The target is a class II aldolase/adducin family protein from Pseudomonadota. Its binding site combines a largely hydrophobic helical face with neighboring loops, and the binder is a 79-residue miniprotein that lays its strands across them. All structures and binding changes here are computed predictions, not laboratory observations.

Target sequence: TALSVVTAPENTVRQRVSAEEWEVRVKLAAASRLAALFRWTDHIYTHFSARVPGPDEHFLINAFGLLFDEITASNLVKVDVDGTIIDDPLGLGINQAGYVIHSAIHRARHDLKAVLH

Starting binder: MKYLVTQVSMDVKTMEITEREYEIESDDEEAPMYEIMRIVEKYGLHPLHYQDDGPGKPTFFAGANDDGLVILIRVERID

Predicted complex (target, then binder):
């Protein structure tokens, strides 16, 4: 189509991830910015995260040092279950202490009914 | 017990944001979790966040579904 004449770098995050992963990135970024818009971030002290669709055990989490309203679909960090960085577009890393707690919650999220504090 | 449920939603396709608040009453101390689960099941949400800091503190949830709906929920005791 005519849209193919628009030049975009082939290595942009949108171009290198699946359509399914991109949709998750958009939703995660939207949730983060929504929390900031309604000023709930004063009470939310852990990161939002989402599992990457597909066979791998990969997860998306916000980059270290970014405020909730600075999160975009493109700047999320992809990690494995151990917190090993798979793709870090801005090179900012993640908060390792926050990830350890967050990954335990993610392993339990497959059945919310079974996971209570 | 009485709880205030605040539900904030965004449809990422339209960017429309809606906010709803309502009260629930329950003798069950797990009522915040069960109300969140009801909403999760109703909209088919995949969790993005869950935070429960124990009695007397609000419970927070964030989730999204495959239709582009994002929902944040806060449940807090008000009595």
């Amino acid at each position: 189509t005519a849209l193919s004449v628009v030049t975009a770098p082939e290595n942009t995050v949108r171009q290198r991830v699946s359509a399914e992963e991109w949709e998750v990135r958009v939703k995660l970024a939207a949730a983060s910015r929504l929390a900031a818009l309604f000023r709930w971030t004063d009470h939310i002290y852990t990161h939002f995260s989402a599992r990457v669709p597909g066979p791998d055990e990969h997860f998306l989490i916000n980059a270290f040092g970014l405020l909730f309203d600075e999160i975009t679909a493109s700047n999320l960090v992809k990690v494995d279950v151990d917190g090993t960085i798979i793709d870090d577009p801005l090179g900012l890393g993640i908060n390792q202490a926050g990830y350890v707690i967050h990954s335990a919650i993610h392993r339990a999220r497959h059945d919310l009914k079974a996971v209570l504090h | 017990m009485k709880y205030l449920v605040t539900q904030v939603s965004m449809d990422v396709k339209t960017m429309e944001i809606t906010e709803r608040e309502y009260e629930i009453e329950s003798d069950d101390e797990e009522a915040p979790m069960y109300e969140i689960m009801r909403i999760v099941e109703k909209y088919g949400l995949h969790p993005l966040h869950y935070q429960d800091d124990g009695p007397g503190k609000p419970t927070f949830f964030a989730g999204a579904n495959d239709d582009g709906l994002v929902i944040l929920i806060r449940v807090e005791r008000i009595d």

The target's helix presents K27, A30, A31, L34 and F38, and the following loop adds W40, H43, F48 and S49. From here on, residues belong to the binder unless marked as the target's.

## Mutant 1

L48 contacts target L28, S49 and A50, D53 hydrogen-bonds to target Y45, and L72 nestles against target A31, L34, A35 and W40. Do L48I, D53P and L72F make the binder stick better?

Result: No, predicted binding is far worse. The binder cannot be placed reliably. Phenylalanine may crowd the helical face, and proline cannot keep aspartate's hydrogen bond.

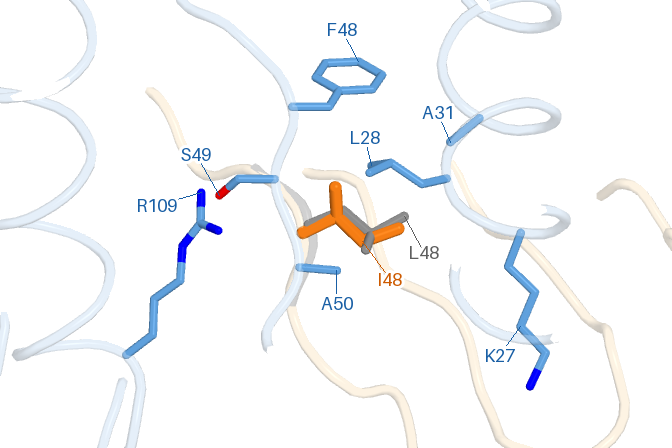
L48I near target L28, S49 and A50, overlaid on the earlier pose, with the old side chain gray, the new orange and target residues blue. Here and below, any dashes link polar atoms that lie close in one sampled model; the text counts only contacts that most of the models share.

## Mutant 2

M10 rests on target L34, while S9 and G68 only graze the site. Do S9L, M10W and G68E strengthen or weaken the complex?

Result: They weaken the modelled complex greatly. No dependable arrangement emerges, perhaps because three larger residues overfill the interface.

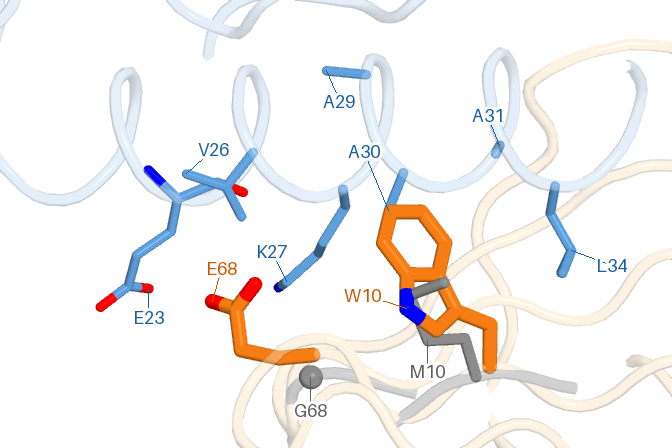
M10W and G68E near target K27 and L34, overlaid on the earlier pose.

## Mutant 3

E19 touches target F38, L48 meets target L28, and V70 covers target K27, A30 and A31. What should we expect from E19D, L48G and V70F?

Result: Much weaker predicted binding. The new contacts are uncertain, but glycine removes leucine's packing surface, and phenylalanine may not fit valine's space.

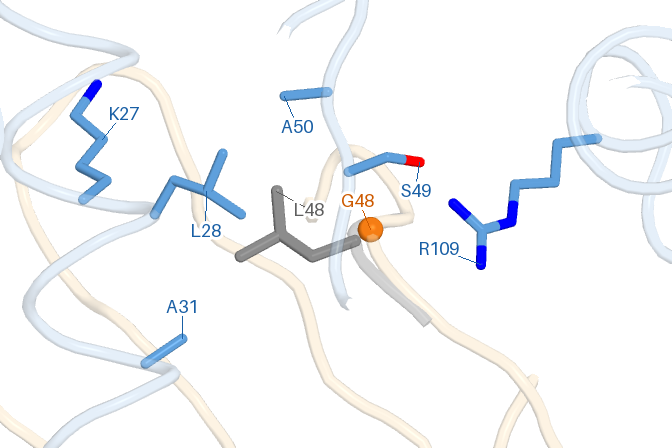
L48G near target L28 and S49, overlaid on the earlier pose.

## Mutant 4

M10 contacts target L34, P47 meets target R109, and F60 lies against target W40, H43 and I44. Are M10W, P47E and F60Q expected to enhance or reduce affinity?

Result: They are expected to reduce it sharply. No clear pose survives. Polar glutamine may be a poor cover for target W40.

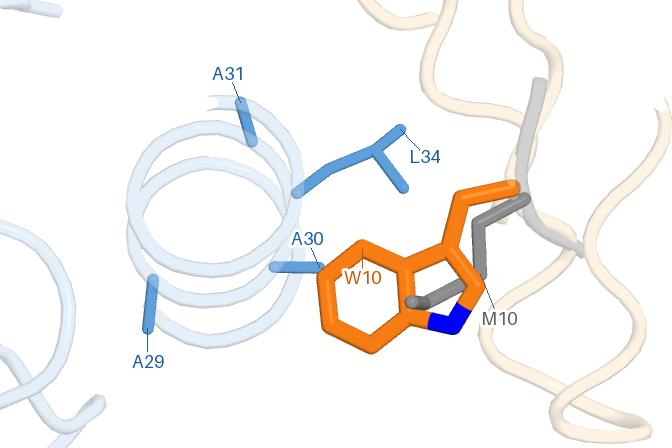
M10W near target A30 and L34, overlaid on the earlier pose.

## Mutant 5

I17 covers target L34 and F38, while H49 and Q51 hydrogen-bond to the target's loop. Does binding get worse or better with I17G, H49L and Q51K?

Result: Far worse, by prediction. The placement is unreliable, plausibly because hydrophobic packing and polar contacts are disturbed together.

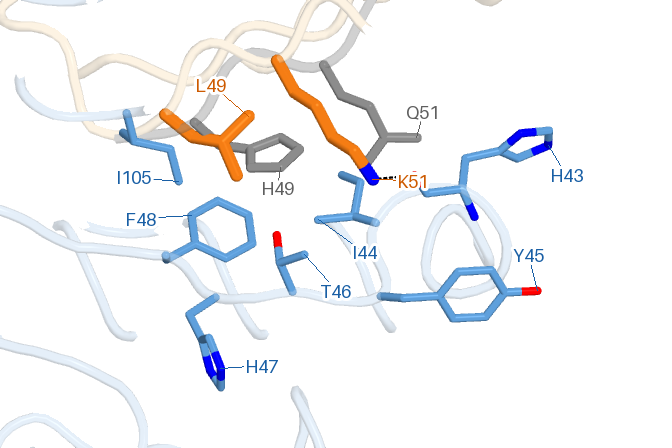
H49L and Q51K near target H43, Y45 and T46.

## Mutant 6

N65 hydrogen-bonds to target K27 through backbone, D52 brushes target H117, and E30 has no lasting contact. Would E30Q, D52E and N65Y be an upgrade?

Result: No, a large predicted downgrade. There is no trustworthy pose, and the old contacts do not explain why.

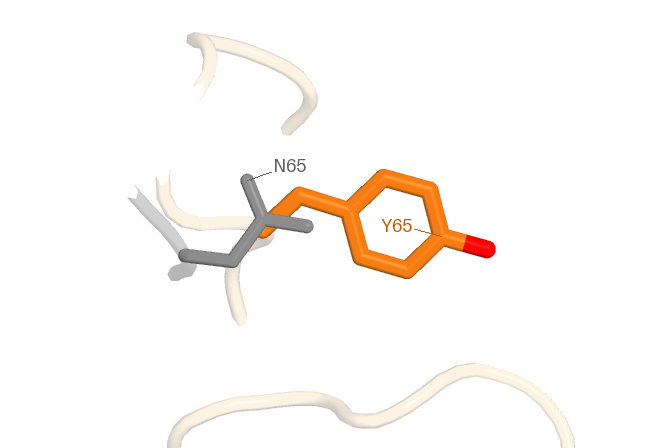
N65Y, with no target residue close enough to draw.

## Mutant 7

V8 touches target L34, F38 and W40, M37 meets target K113, and Q51 hydrogen-bonds to the backbone of target H43 and Y45. Do V8P, M37E and Q51G make the binder stick better?

Result: Yes, predicted binding improves, and all three carry forward in the best design so far. P8 keeps target F38 and W40, E37 meets target L116, and G51 lets go. M10 gains target A30 and L48 gains target K27, although H49 loses target I44 and its hydrogen bond to target T46. Proline's compact ring may suit the aromatic patch, but no single substitution can be credited.

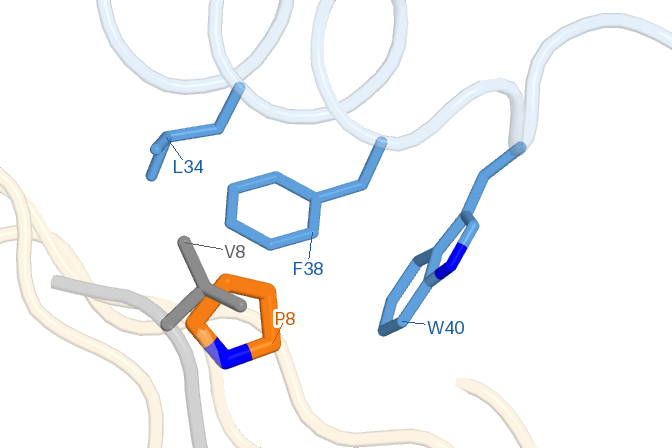
V8P beside target L34, F38 and W40.

## Mutant 8

E19 touches target F38, A62 faces target F48, and I73 skims target W40. Do E19G, A62K and I73M strengthen or weaken the complex?

Result: They weaken it severely in the prediction. The geometry is unresolved, though a long, charged lysine may be unwelcome where alanine fitted.

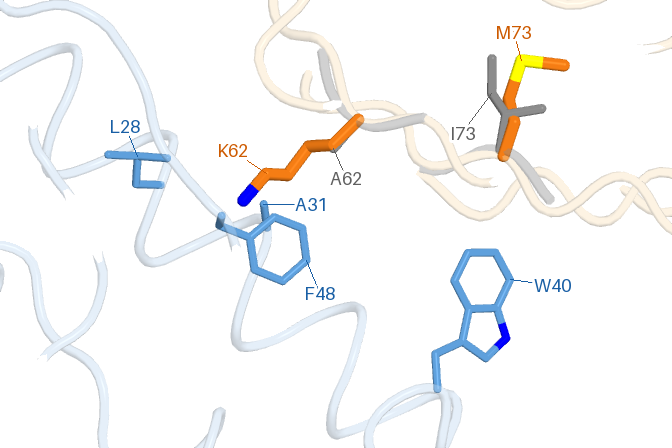
A62K and I73M near target F48 and W40, overlaid on the earlier pose.

## Mutant 9

I17 covers target L34 and F38, L48 contacts target K27, L28 and S49, and D53 now only grazes target Y45. What should I17W, L48H and D53N do to binding?

Result: They are predicted to weaken it. The binder shifts: W17 meets target L37 and F38, H48 moves to target A114, and N53 hydrogen-bonds to target Y45. These contacts apparently cannot replace leucine's packing and backbone bond.

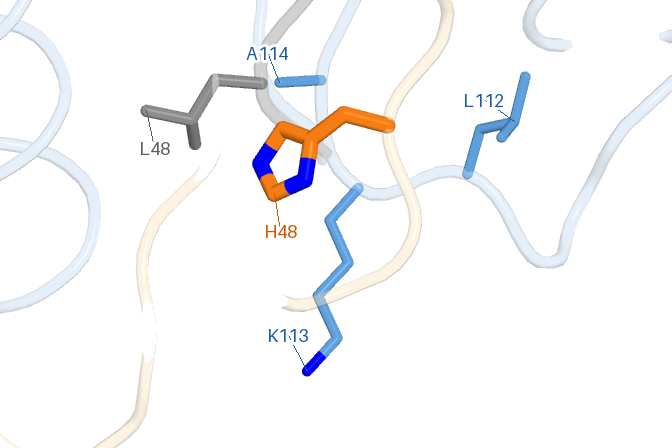
L48H near target L112, K113 and A114, with the old binder overlaid on the new pose.

## Mutant 10

P8 rests against target F38 and W40, S9 brushes target L34, and V12 touches target V26. Should P8G, S9Y and V12A enhance or reduce affinity?

Result: A large reduction is expected. G8 and Y9 make only glancing contact, and A12 disengages. The shifted binder gains a salt bridge from D66 to target K27 but loses L48's backbone bond to target S49. Trimming two nonpolar side chains probably costs too much packing.

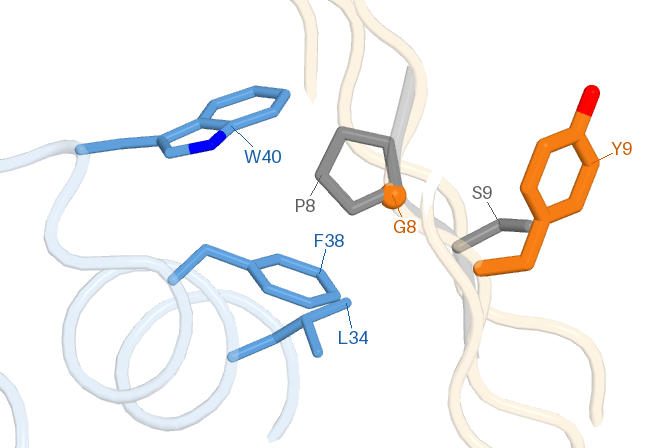
P8G and S9Y near target L34, F38 and W40.

## Mutant 11

P8 contacts target F38 and W40, E37 meets target L116, and L48 leans on target K27 and L28. Is binding worse or better with P8E, E37P and L48I?

Result: Predicted binding is much worse. No convincing pose is found. Glutamate may suit the aromatic patch poorly, and proline may disrupt the binder's helix.

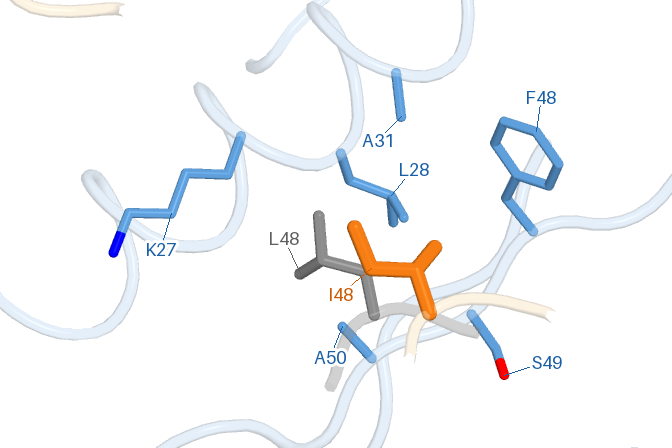
L48I near target K27, L28 and S49.

## Mutant 12

E19 touches target F38, Y50 meets target R107, and F60 covers target W40 and H43. Would swapping in E19Q, Y50E and F60L be an upgrade?

Result: Yes, a predicted upgrade, and all three join the best design so far. Q19 and L60 keep their predecessors' partners, while E50 touches target I105 and forms a salt bridge with target R109. H49 gains a backbone bond to target S49 and I17 reaches target L37, though T6 and M33 lose contacts. The charge pair is a plausible contributor, but is not tested alone.

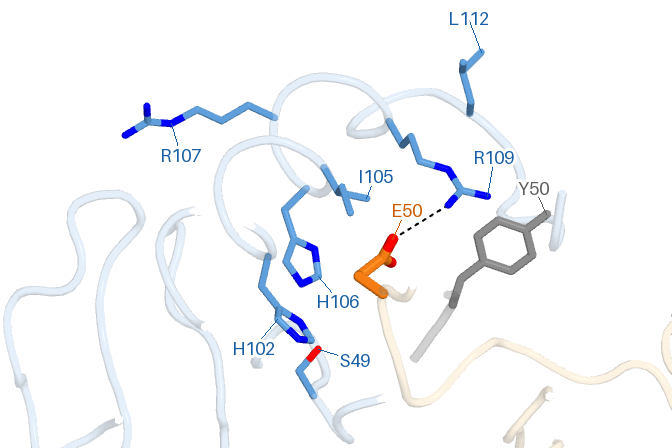
Y50E near target I105, R107 and R109.

## Mutant 13

V70 covers target K27, A30 and A31, R74 lies against target W40, and K57 has no stable partner. Do K57R, V70M and R74Y make the binder stick better?

Result: No, modelled binding is far worse. The pose is uncertain. As with phenylalanine earlier, methionine may be too large for position 70.

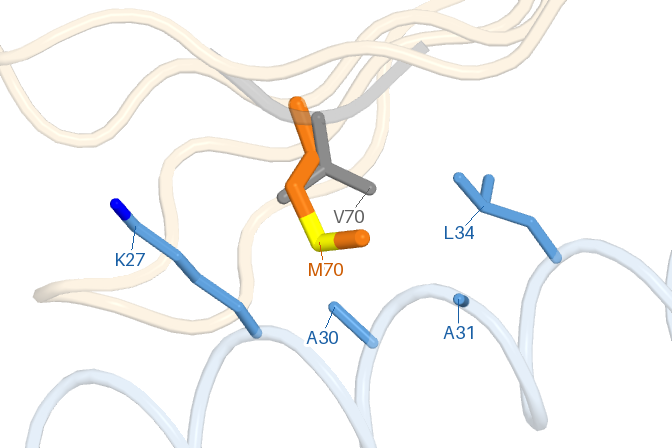
V70M near target K27, A30 and A31.

## Mutant 14

P8 contacts target F38 and W40, M10 spans target A30 and L34, and I73 grazes target W40. Do P8L, M10A and I73W strengthen or weaken the complex?

Result: They greatly weaken the computed complex. Its contacts cannot be trusted, but alanine probably lacks methionine's reach, and the other two add bulk.

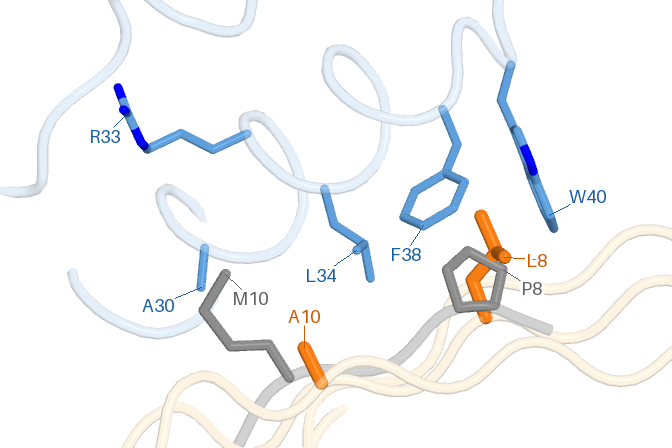
P8L and M10A near target L34, F38 and W40.

## Mutant 15

D53 brushes target H117, while target W40 touches R74 and, faintly, I73. What should D53E, I73L and R74K do to binding, if anything?

Result: Essentially nothing, by prediction, so they are not kept. E53 has no lasting contact, and L73 and K74 behave like their predecessors, as might be expected of such conservative substitutions.

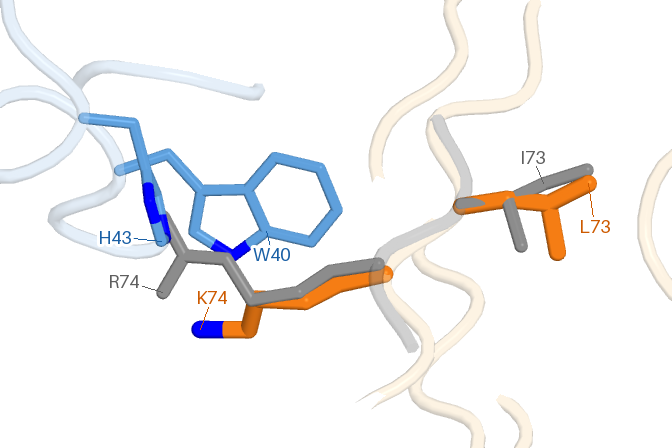
R74K and I73L near target W40 and H43.

## Mutant 16

H49 and N65 make backbone hydrogen bonds with target S49 and K27 respectively, while K57 is unengaged. Should H49F, K57R and N65R enhance or reduce affinity?

Result: They are expected to reduce it. F49 trades its backbone bond for contact with target F48 and V115, R65 keeps its bond, and R57 skims target H43. T6 regains target W40, but I17 loses target L37. The added packing may not repay these losses.

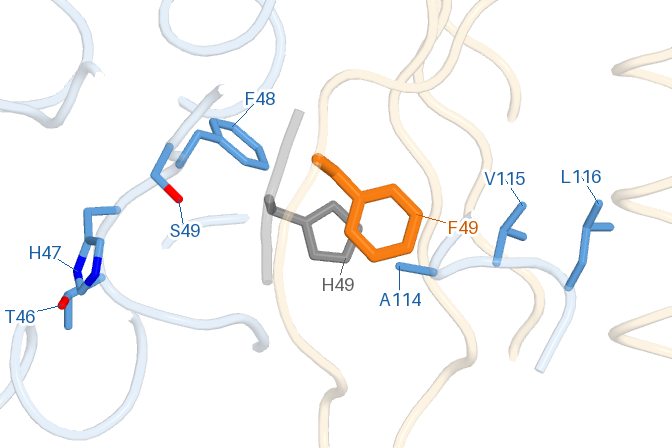
H49F near target F48, S49 and V115.

## Mutant 17

E50 pairs with target R109, L60 covers target W40 and H43, and A64 touches target K27. Does binding get worse or better with E50Q, L60S and A64R?

Result: Far worse, the prediction says. No reliable placement remains. Likely liabilities include the lost negative charge, reduced hydrophobic cover and an arginine beside the target's lysine.

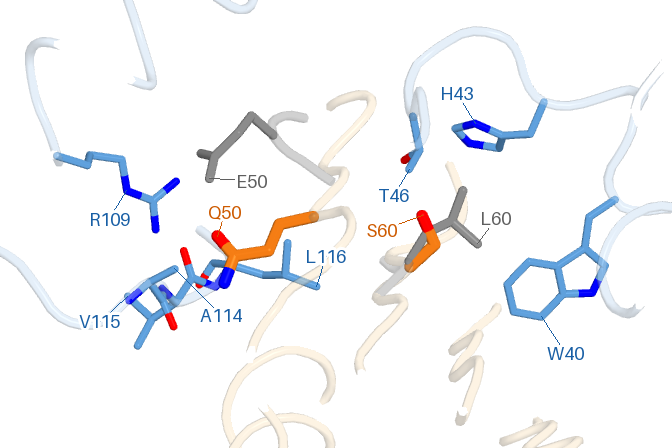
E50Q and L60S near target R109, W40 and H43, overlaid on the earlier pose.

## Mutant 18

P47 grazes target S49, H49 bonds to that residue's backbone, and E50 engages target I105 and R109. Would P47M, H49Y and E50T be an upgrade?

Result: No, a steep predicted downgrade. The binder shifts, with M47 meeting target L112 and R74 hydrogen-bonding to target H43. Y49 and T50 both disengage, suggesting that the lost backbone bond and salt bridge helped hold it in place.

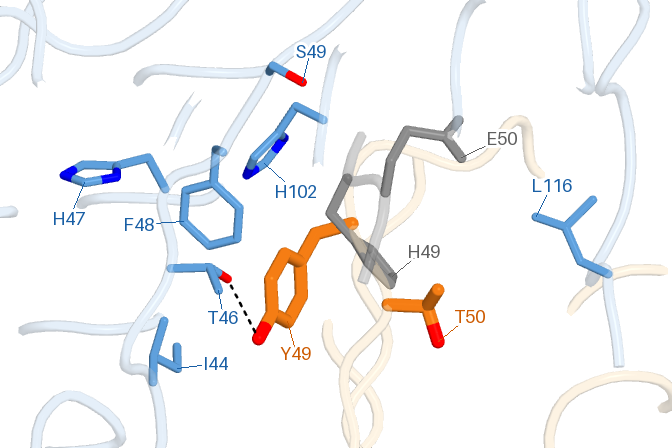
H49Y and E50T near target F48, S49 and H102.

## What this target wants

The best design overall is mutant 12, carrying V8P, E19Q, M37E, Y50E, Q51G and F60L. It has a confidently modelled interface and is predicted to bind far better than the start.

Final binder: MKYLVTQPSMDVKTMEITQREYEIESDDEEAPMYEIERIVEKYGLHPLHEGDDGPGKPTLFAGANDDGLVILIRVERID

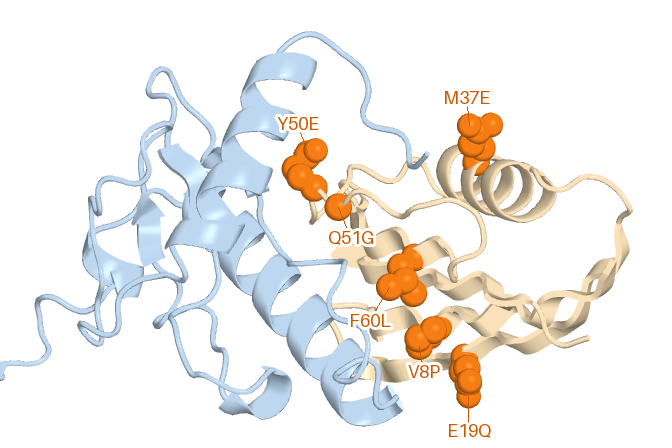
The final complex, with the target pale blue, the binder pale orange and side chains that differ from the start as orange spheres.

Because substitutions always come in groups, lessons about single positions are inferences. The predictions favor closely fitted nonpolar side chains over the target's helix and W40: compact P8 and V70, and medium-sized M10, I17, L60 and L72. Position 60 accommodates leucine or phenylalanine, and position 74 arginine or lysine. Small alanines are favored at 62 and 64, facing target F48 and K27.

In the binder's loop, the predictions favor L48 and H49 bonded backbone to backbone with target S49, and an acidic residue at 50 beside target R109. They disfavor mutants that disturb this stretch, enlarge positions 70 or 72, replace P8, M10 or I17, make position 60 polar, or put long, positively charged side chains at 62 or 64.